# Mutations in a nanobody directed at a luciferase domain-containing protein

Target, a luciferase domain-containing protein from Thermomonosporaceae: MRRGRRPRSVSYAELALGRFRDWPLTACRADCPPGRALSLDGRQIVHLHQGNLAEVLLTEQVARRLTEALTASGRVAIPPDTGWVQVHLDTESDLFLLQSLVSLAIKANAPVQGPSRRATTACPHVRPTRA

Starting nanobody (the binder), numbered sequentially along the chain: QVQLVESGGGLVQPGGRLRLSCAASGFTSDAAFTQWYRQSPGTERELVAAIIFILGLTDYGDSVKGRFTISRDNAKTTVYLEMNSLKPEDTATYYCSAFVDGKQYWGRGTQVTVSS

Here is the predicted structure of the unmutated complex.
Amino acid sequence: MRRGRRPRSVSYAELALGRFRDWPLTACRADCPPGRALSLDGRQIVHLHQGNLAEVLLTEQVARRLTEALTASGRVAIPPDTGWVQVHLDTESDLFLLQSLVSLAIKANAPVQGPSRRATTACPHVRPTRA
Amino acid sequence: QVQLVESGGGLVQPGGRLRLSCAASGFTSDAAFTQWYRQSPGTERELVAAIIFILGLTDYGDSVKGRFTISRDNAKTTVYLEMNSLKPEDTATYYCSAFVDGKQYWGRGTQVTVSS
Repeated sequence: MRRGRRPRSVSYAELALGRFRDWPLTACRADCPPGRALSLDGRQIVHLHQGNLAEVLLTEQVARRLTEALTASGRVAIPPDTGWVQVHLDTESDLFLLQSLVSLAIKANAPVQGPSRRATTACPHVRPTRA
Repeated sequence: QVQLVESGGGLVQPGGRLRLSCAASGFTSDAAFTQWYRQSPGTERELVAAIIFILGLTDYGDSVKGRFTISRDNAKTTVYLEMNSLKPEDTATYYCSAFVDGKQYWGRGTQVTVSS
């Protein structure tokens, strides 16, 4: 009986946290609950929410520059003017995509300038309006 | 011992062409993306080109768009920068950079000089 096997009881979001274990990021509680986050130097750049939703802070500049290519993939949603991109984690390939997006985010959010003290970000998926 | 090694630089006349190579060795994980940067003395490093492997996406700095092409070999160990229609303004040290497991690695650079 396969019912004792519960792949979805351990979400892909939790599997993603394992993939980032050795990355220069700190796991913490998401500023926009519910969920978990990965922080770069005190700034949350990844949010992992219920329903296997991952959000990655690419910044407005990078998201705008890459919008055409990211949306053409059909795998990434880009809420306008937030700097966050969204990916659903349903397959192993989605985890590899997330790793690539997080790498871009680490690069884009490197402490060169900007308000790193602002831990709260306007995460596009915070409180489900689908209540 | 992880390393990135650039090669293919040199002296070329305006309008000429060069192909730079960036060879990766010693890494246990694949890079998420690779970038080419360039820097002239007294200036900041400038992004020249990027390739994001899982998206099949390439991107270029405005000053080189249409003249330079970034690509990767099938073995996934070498990234190239094909430079056509070279101008004196392209004179710089060219560096490759790769992101592996969320960390950025750099090569030592290769010199490109475009001079008549």

All structures and binding outcomes reported here come from computation, and none has been measured.

1. Relative to the starting design, L57N+G102L is predicted to strongly disfavor complex formation. In the parent, binder L57 in CDR2 packs against target A69, while G102 in CDR3 just grazes target W23, P24, S103 and I106. The variant cannot be placed reliably on the target, so its contacts are unknown. A polar amide may suit the alanine surface poorly, or leucine may not fit where glycine has no side chain. The starting design remains the parent.

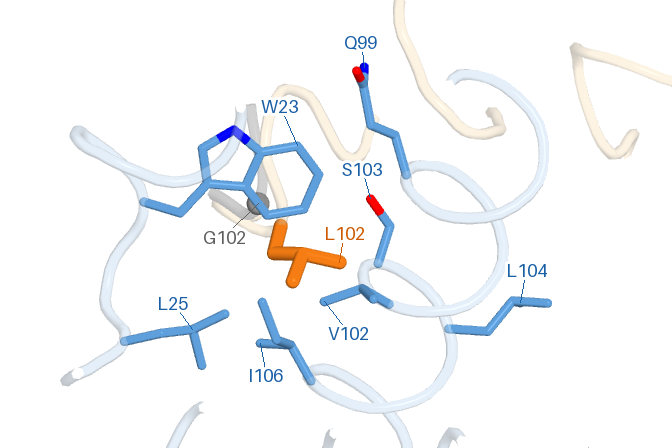
G102L near target W23, S103 and I106, with the variant overlaid on the parent's pose (old side chain gray, new orange, target residues blue). Each close-up shows one of several predicted models, with close polar atoms joined by dashes; only those that persist from model to model count as bonds in the text.

2. Here F33I+D101N is examined, and predicted binding is diminished. In CDR1, F33 lies against target S103 and L104, whereas I33 touches S100 and L104. N101 in CDR3 keeps the contact with target W23. Binder A31 gains packing on target F96 and a backbone hydrogen bond to S100, but binder A32 loses target S100 and binder K103 loses target P24. This suggests that the loops resettle less favorably without the aromatic ring, although the two mutations cannot be separated. Neither is kept.

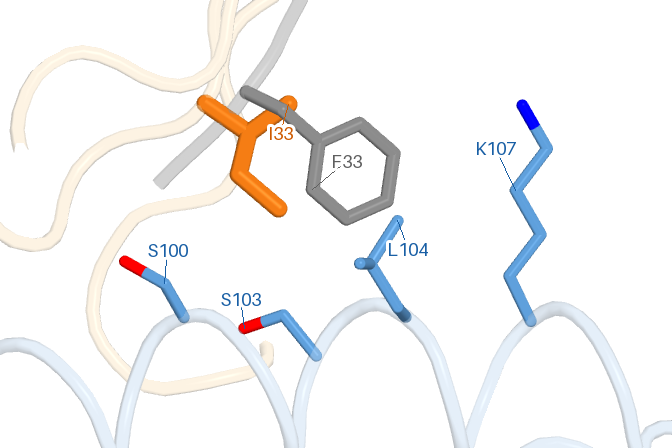
F33I beside target S100, S103, L104 and K107.

3. With the parent as the baseline, I52P+D59N+K103R sharply lowers predicted affinity, and no dependable pose emerges. In the parent, I52 in CDR2 packs on target L104, D59 forms a salt bridge with target R65, and binder K103 rests on target P24. Asparagine removes the charge needed for that bridge, and proline may distort the CDR2 backbone. The variant is discarded.

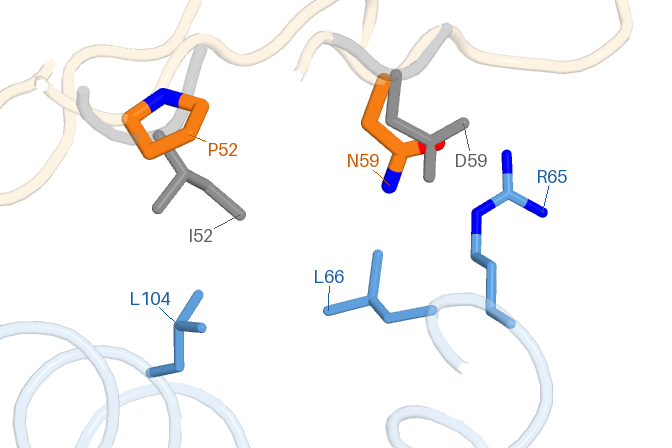
I52P+D59N overlaid on the parent's pose, with target R65, L66 and L104.

4. I52L+F99Y likely favors complex formation. L52 packs on target L104 as isoleucine did, preserving a hydrophobic pairing. In CDR3, Y99 keeps the contact that F99 made with target K107 but loses the one with S103. Leucine may fit more comfortably, and the tyrosine hydroxyl may suit a polar neighborhood, but the contacts do not explain the gain. This variant becomes the parent.

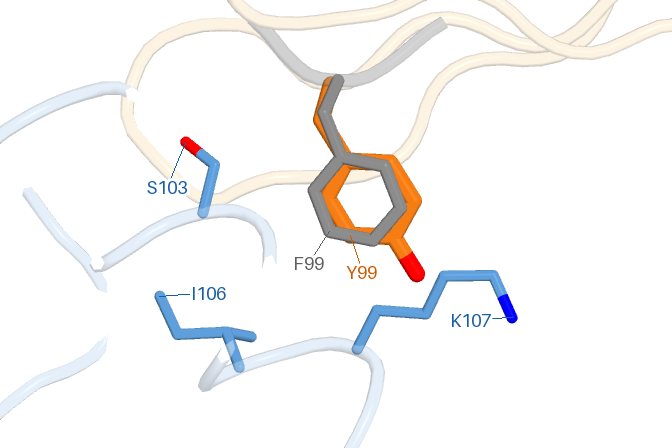
F99Y beside target S103, I106 and K107.

5. Against the new parent, A32P+D59G seems to strongly disfavor complex formation. The nanobody adopts a different pose, in which binder residue 32 moves from target S100 to A72. G59 has no salt bridge to target R65 and only brushes target F96. Losing that charge pair, or stiffening CDR1 with proline, may undermine the original orientation. The parent is retained.

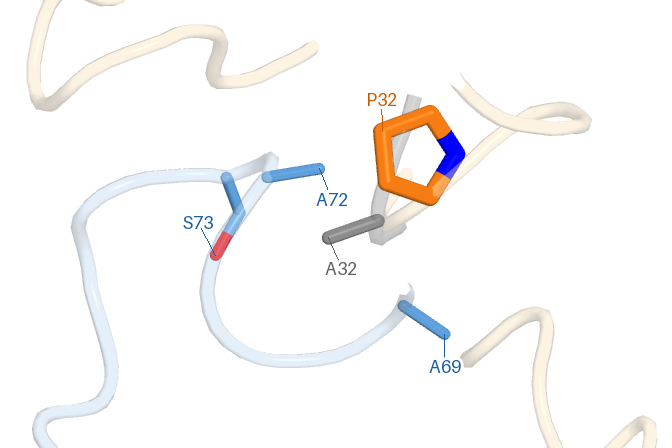
A32P near target A69, A72 and S73, with the parent overlaid on the variant's pose.

6. The next variant is D59R+G102W, for which predicted binding is greatly diminished. Its position on the target is unresolved. Arginine replaces the acidic partner of target R65 with a like charge, and tryptophan puts the largest side chain where glycine lay close to target W23 and I106. Either could be disruptive, and both are dropped.

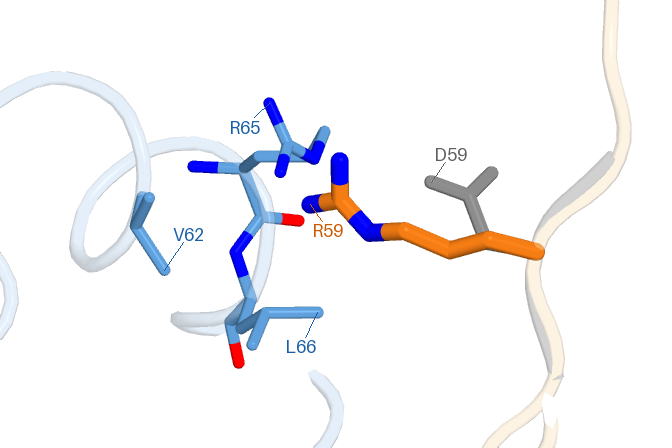
D59R overlaid on the parent's pose, with target V62, R65 and L66.

7. Compared with the parent, F33L+D101N markedly lowers predicted affinity and gives no trustworthy pose. The parent's F33 spans target S103, L104 and K107, and its D101 touches W23. Leucine may cover this stretch of helix less well than a flat ring, in line with the isoleucine in variant 2. Both variants also carry D101N, however, so the cause is uncertain. The parent is unchanged.

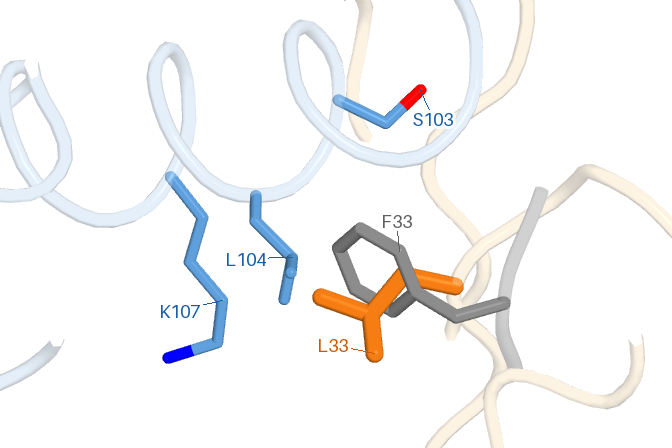
F33L beside target S103, L104 and K107.

8. D30E+A32D is expected to favor complex formation. Binder residue 30 in CDR1 makes no persistent contact as either acid. A32 only packed on target S100, whereas D32 both packs against and hydrogen-bonds to target Q99, S100 and S103. A short carboxylate is well suited to accepting hydrogen bonds from this amide and these two hydroxyls. A32D is therefore the likelier source of the gain, though it is not tested alone. Both mutations are carried forward.

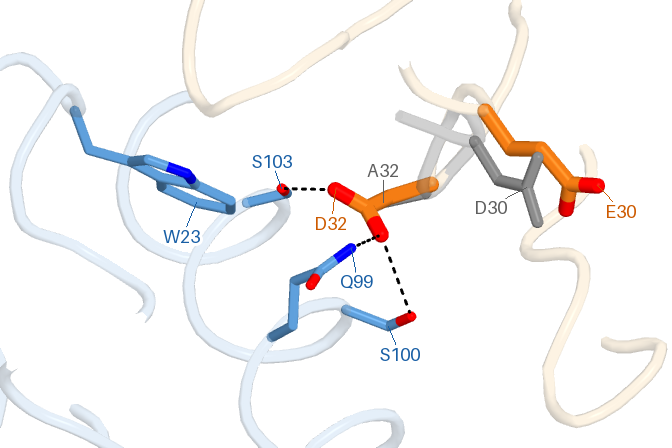
D30E+A32D with target W23, Q99, S100 and S103.

9. Relative to this parent, F33M+Y99L is predicted to strongly disfavor complex formation. M33 keeps target L104 but loses S103 and K107, and L99 gives up target K107 for a faint contact with S103. Binder framework residue Y37 gains a hydrogen bond to target K107, and D59 gains packing on target L66, without making up the loss. The two rings probably supply a broad surface for the aliphatic part of the lysine that these replacements lack. The variant is rejected.

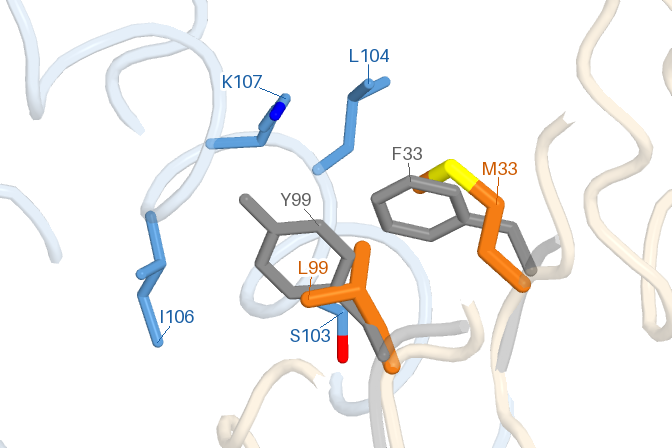
F33M+Y99L with target S103, L104, I106 and K107.

10. When I54A+V100D is examined, predicted binding is much diminished. In CDR2, I54 packs on target F96, L97 and S100, and alanine retains the first two. Binder residue 100 in CDR3 has no lasting target contact before or after. Elsewhere, binder E30, D59 and Y99 gain packing on target F96, L66 and S103, respectively. These modest changes do not account for so large a drop. An aspartate next to D101 may unsettle CDR3, but this is conjecture. The parent stays.

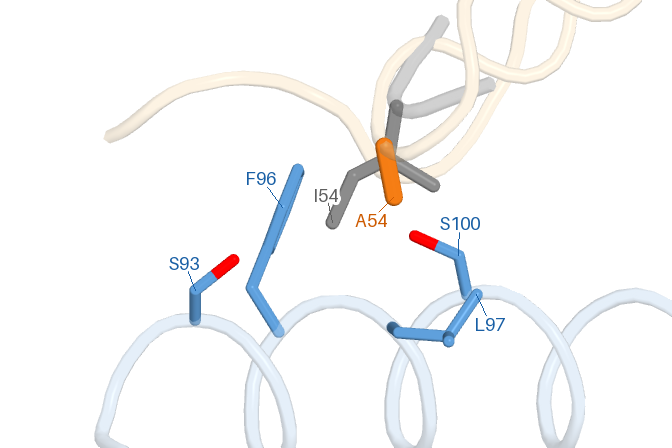
I54A beside target F96, L97 and S100.

11. With the same baseline, L57R+D101W+G102F lowers predicted affinity steeply and leaves the binding pose undetermined. The parent's L57 lies on target A69 and L70, a nonpolar patch that probably accommodates arginine poorly. The other mutations introduce two adjacent rings near target W23, where they may crowd the interface. None is adopted.

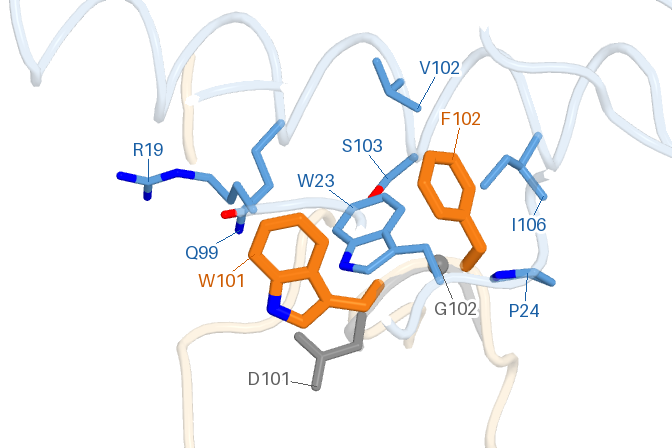
D101W+G102F overlaid on the parent's pose, with target W23, P24, S103 and I106.

12. L57T+G102N+K103R likely disfavors complex formation by a wide margin. No credible complex is obtained. Threonine offers target A69 and L70 less hydrophobic surface than leucine, and arginine changes the binder side chain that rests on target P24. Even the modestly sized asparagine may be too large for binder position 102, or may block a backbone conformation available to glycine. The parent is kept.

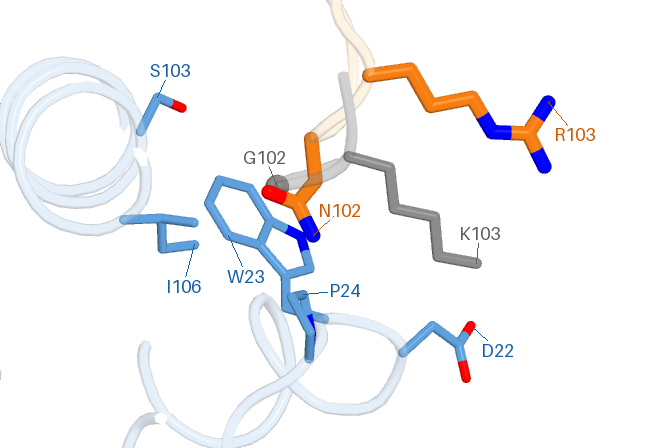
G102N+K103R with target D22, W23, P24, S103 and I106.

13. Relative to the parent, Y99K+D101L+G102N appears to strongly disfavor complex formation, and the prediction settles on no clear pose. Lysine puts a positive charge where tyrosine packed on target K107, which could cause repulsion. Leucine replaces the acid beside target W23, and G102 is again lost, so no single cause can be assigned. The variant is set aside.

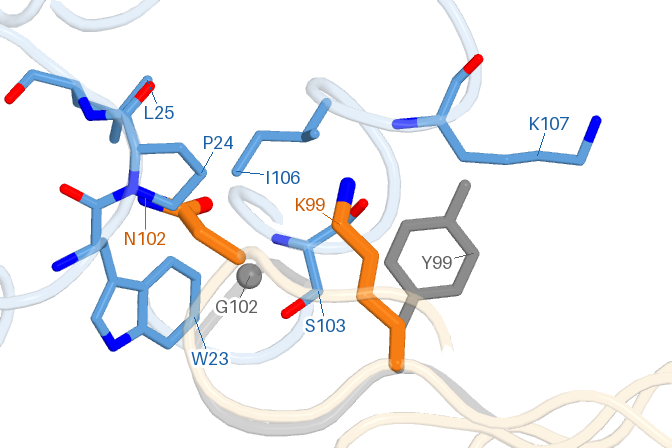
Y99K+G102N overlaid on the parent's pose, with target W23, P24, I106 and K107.

14. Here F33Y+Y99P+D101Q is examined, and predicted binding is diminished. Y33 keeps target S103 and L104, P99 touches S103, and Q101 stays on W23, but neither residue 33 nor residue 99 of the binder now packs on target K107. Binder D32 loses its hydrogen bond to target Q99 and its packing on Q99 and S100. These losses seem to outweigh a new hydrogen bond from binder Y37 to target K107 and new contacts of binder L55 with target L70 and V76. The parent is retained.

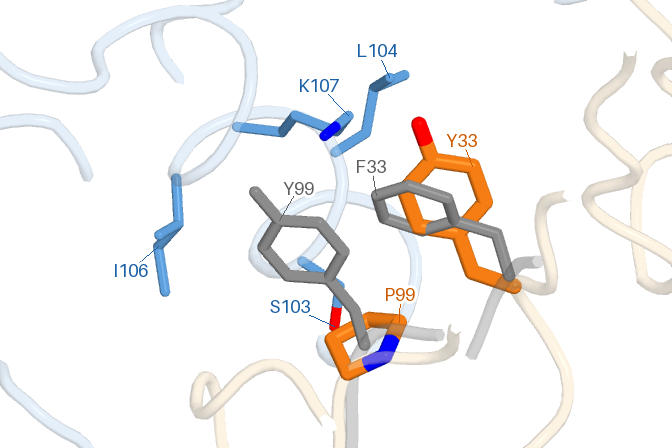
F33Y+Y99P with target S103, L104, I106 and K107.

15. Taking the parent as the baseline, F33D+Y99H+G102F greatly lowers predicted affinity. The nanobody has no well-defined placement. Aspartate removes the ring covering target S103, L104 and K107 and may leave a charge against the leucine. Histidine offers target K107 a smaller ring than tyrosine, and phenylalanine adds bulk at the glycine site. All three are dropped.

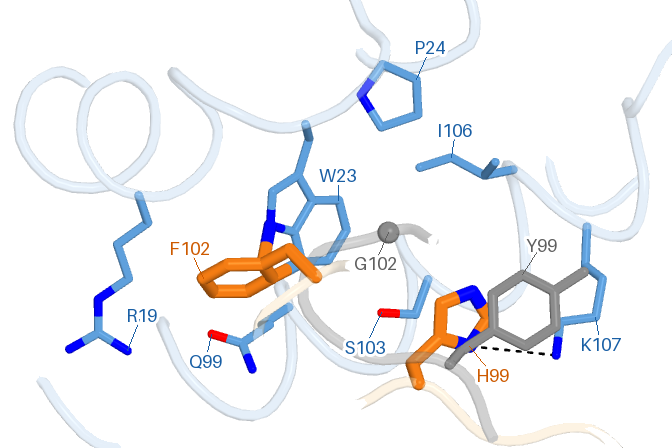
Y99H+G102F with target W23, P24, I106 and K107.

16. L57Y+D101N+G102Q is expected to strongly disfavor complex formation, again without a reliable pose. Tyrosine may be too large for the leucine site on target A69 and L70, while both amides alter CDR3 near target W23. Every replacement of binder G102 so far, polar or nonpolar, has had this outcome, suggesting a constraint of space or backbone shape. The parent is unchanged.

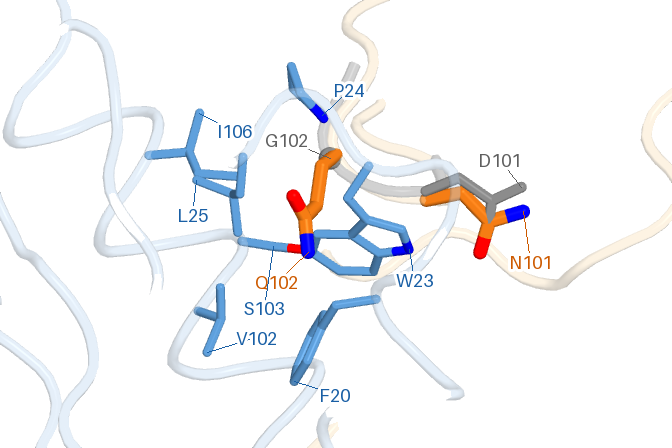
D101N+G102Q overlaid on the parent's pose, with target W23, P24, S103 and I106.

17. Relative to the parent, F33Y+I54A+D101K is predicted to favor complex formation. K101 keeps target W23 and adds packing and a salt bridge with target D22, an acid that aspartate would tend to repel. Y33 preserves the contacts with target S103, L104 and K107. A54 keeps target L97, loses F96, and exchanges packing on S100 for a backbone hydrogen bond. Binder D32 gains a backbone hydrogen bond to target S100, and packing on target S103 passes from D32 to Y99.

The salt bridge is a plausible source of the gain, though it is not isolated. Because I54A is tolerated here, V100D becomes the stronger suspect in variant 10. This variant becomes the parent.

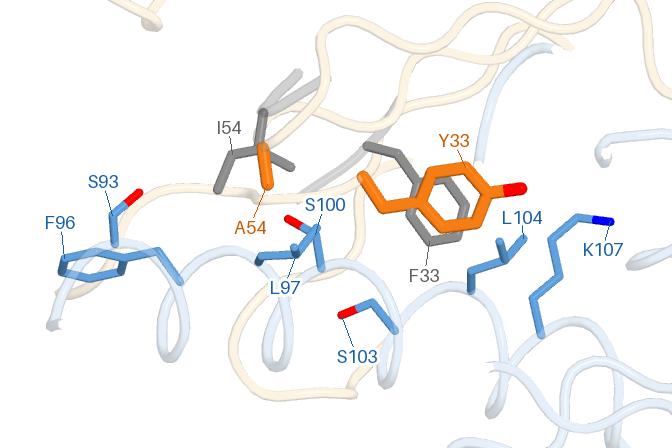
F33Y+I54A with target F96, L97, S100, S103, L104 and K107.

18. Here Y33Q+K101T is examined, and predicted binding is greatly diminished. Q33 hydrogen-bonds to the side chain and backbone of target S103 and still touches K107, but loses L104. T101 keeps target W23 but loses D22 and the salt bridge. Binder D32 regains packing on target S103 but loses its hydrogen bond there, along with its packing and backbone hydrogen bond at S100. The new polar contacts apparently cannot make up for these losses, and the variant is rejected.

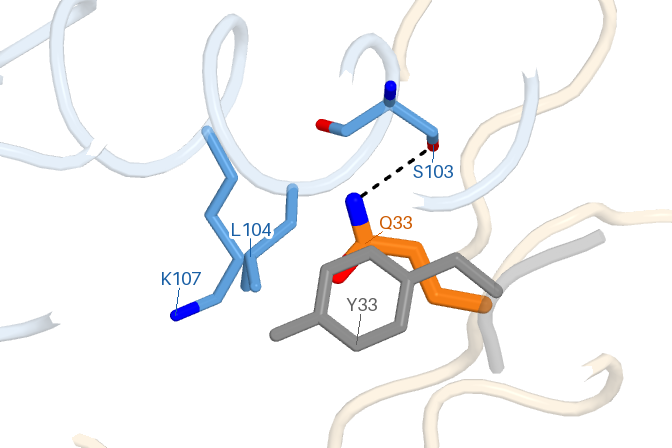
Y33Q beside target S103, L104 and K107.

The best design overall is variant 17, which carries D30E+A32D+F33Y+I52L+I54A+D101K+F99Y. It has a confidently modelled interface and is predicted to bind far better than the starting nanobody.

Final sequence: QVQLVESGGGLVQPGGRLRLSCAASGFTSEADYTQWYRQSPGTERELVAAILFALGLTDYGDSVKGRFTISRDNAKTTVYLEMNSLKPEDTATYYCSAYVKGKQYWGRGTQVTVSS

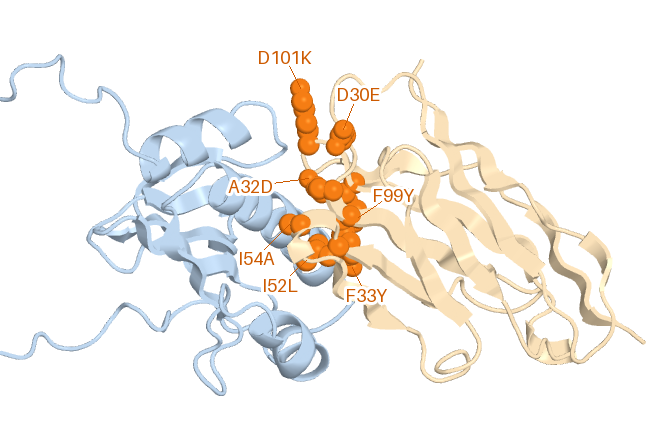
The final complex, with the target pale blue, the binder pale orange and side chains that differ from the start as orange spheres.

The predictions favor a binder that matches the mixed chemistry of the target helix running from F96 to K107. A short acid at binder position 32 hydrogen-bonds with target Q99, S100 and S103. Aromatic rings at 33 and 99 cover target S103 and K107, with the first also reaching L104. Nonpolar CDR2 residues complete the packing: L52 on target L104, A54 and L55 on L97, and L57 on L66, A69 and L70. At the edges, complementary charges are favored, with binder D59 facing target R65 and K101 facing target D22 beside W23, while binder K103 rests on target P24.

The predictions argue against any side chain at binder position 102, nonaromatic residues at 33 or 99, and loss of the acid at 59. Prolines at 32, 52 or 99 and an acid at 100 also appear only in poorer variants. All of these changes were made in combination, so their individual effects are inferred. The case for keeping L57 is especially tentative, since it was only ever replaced together with G102.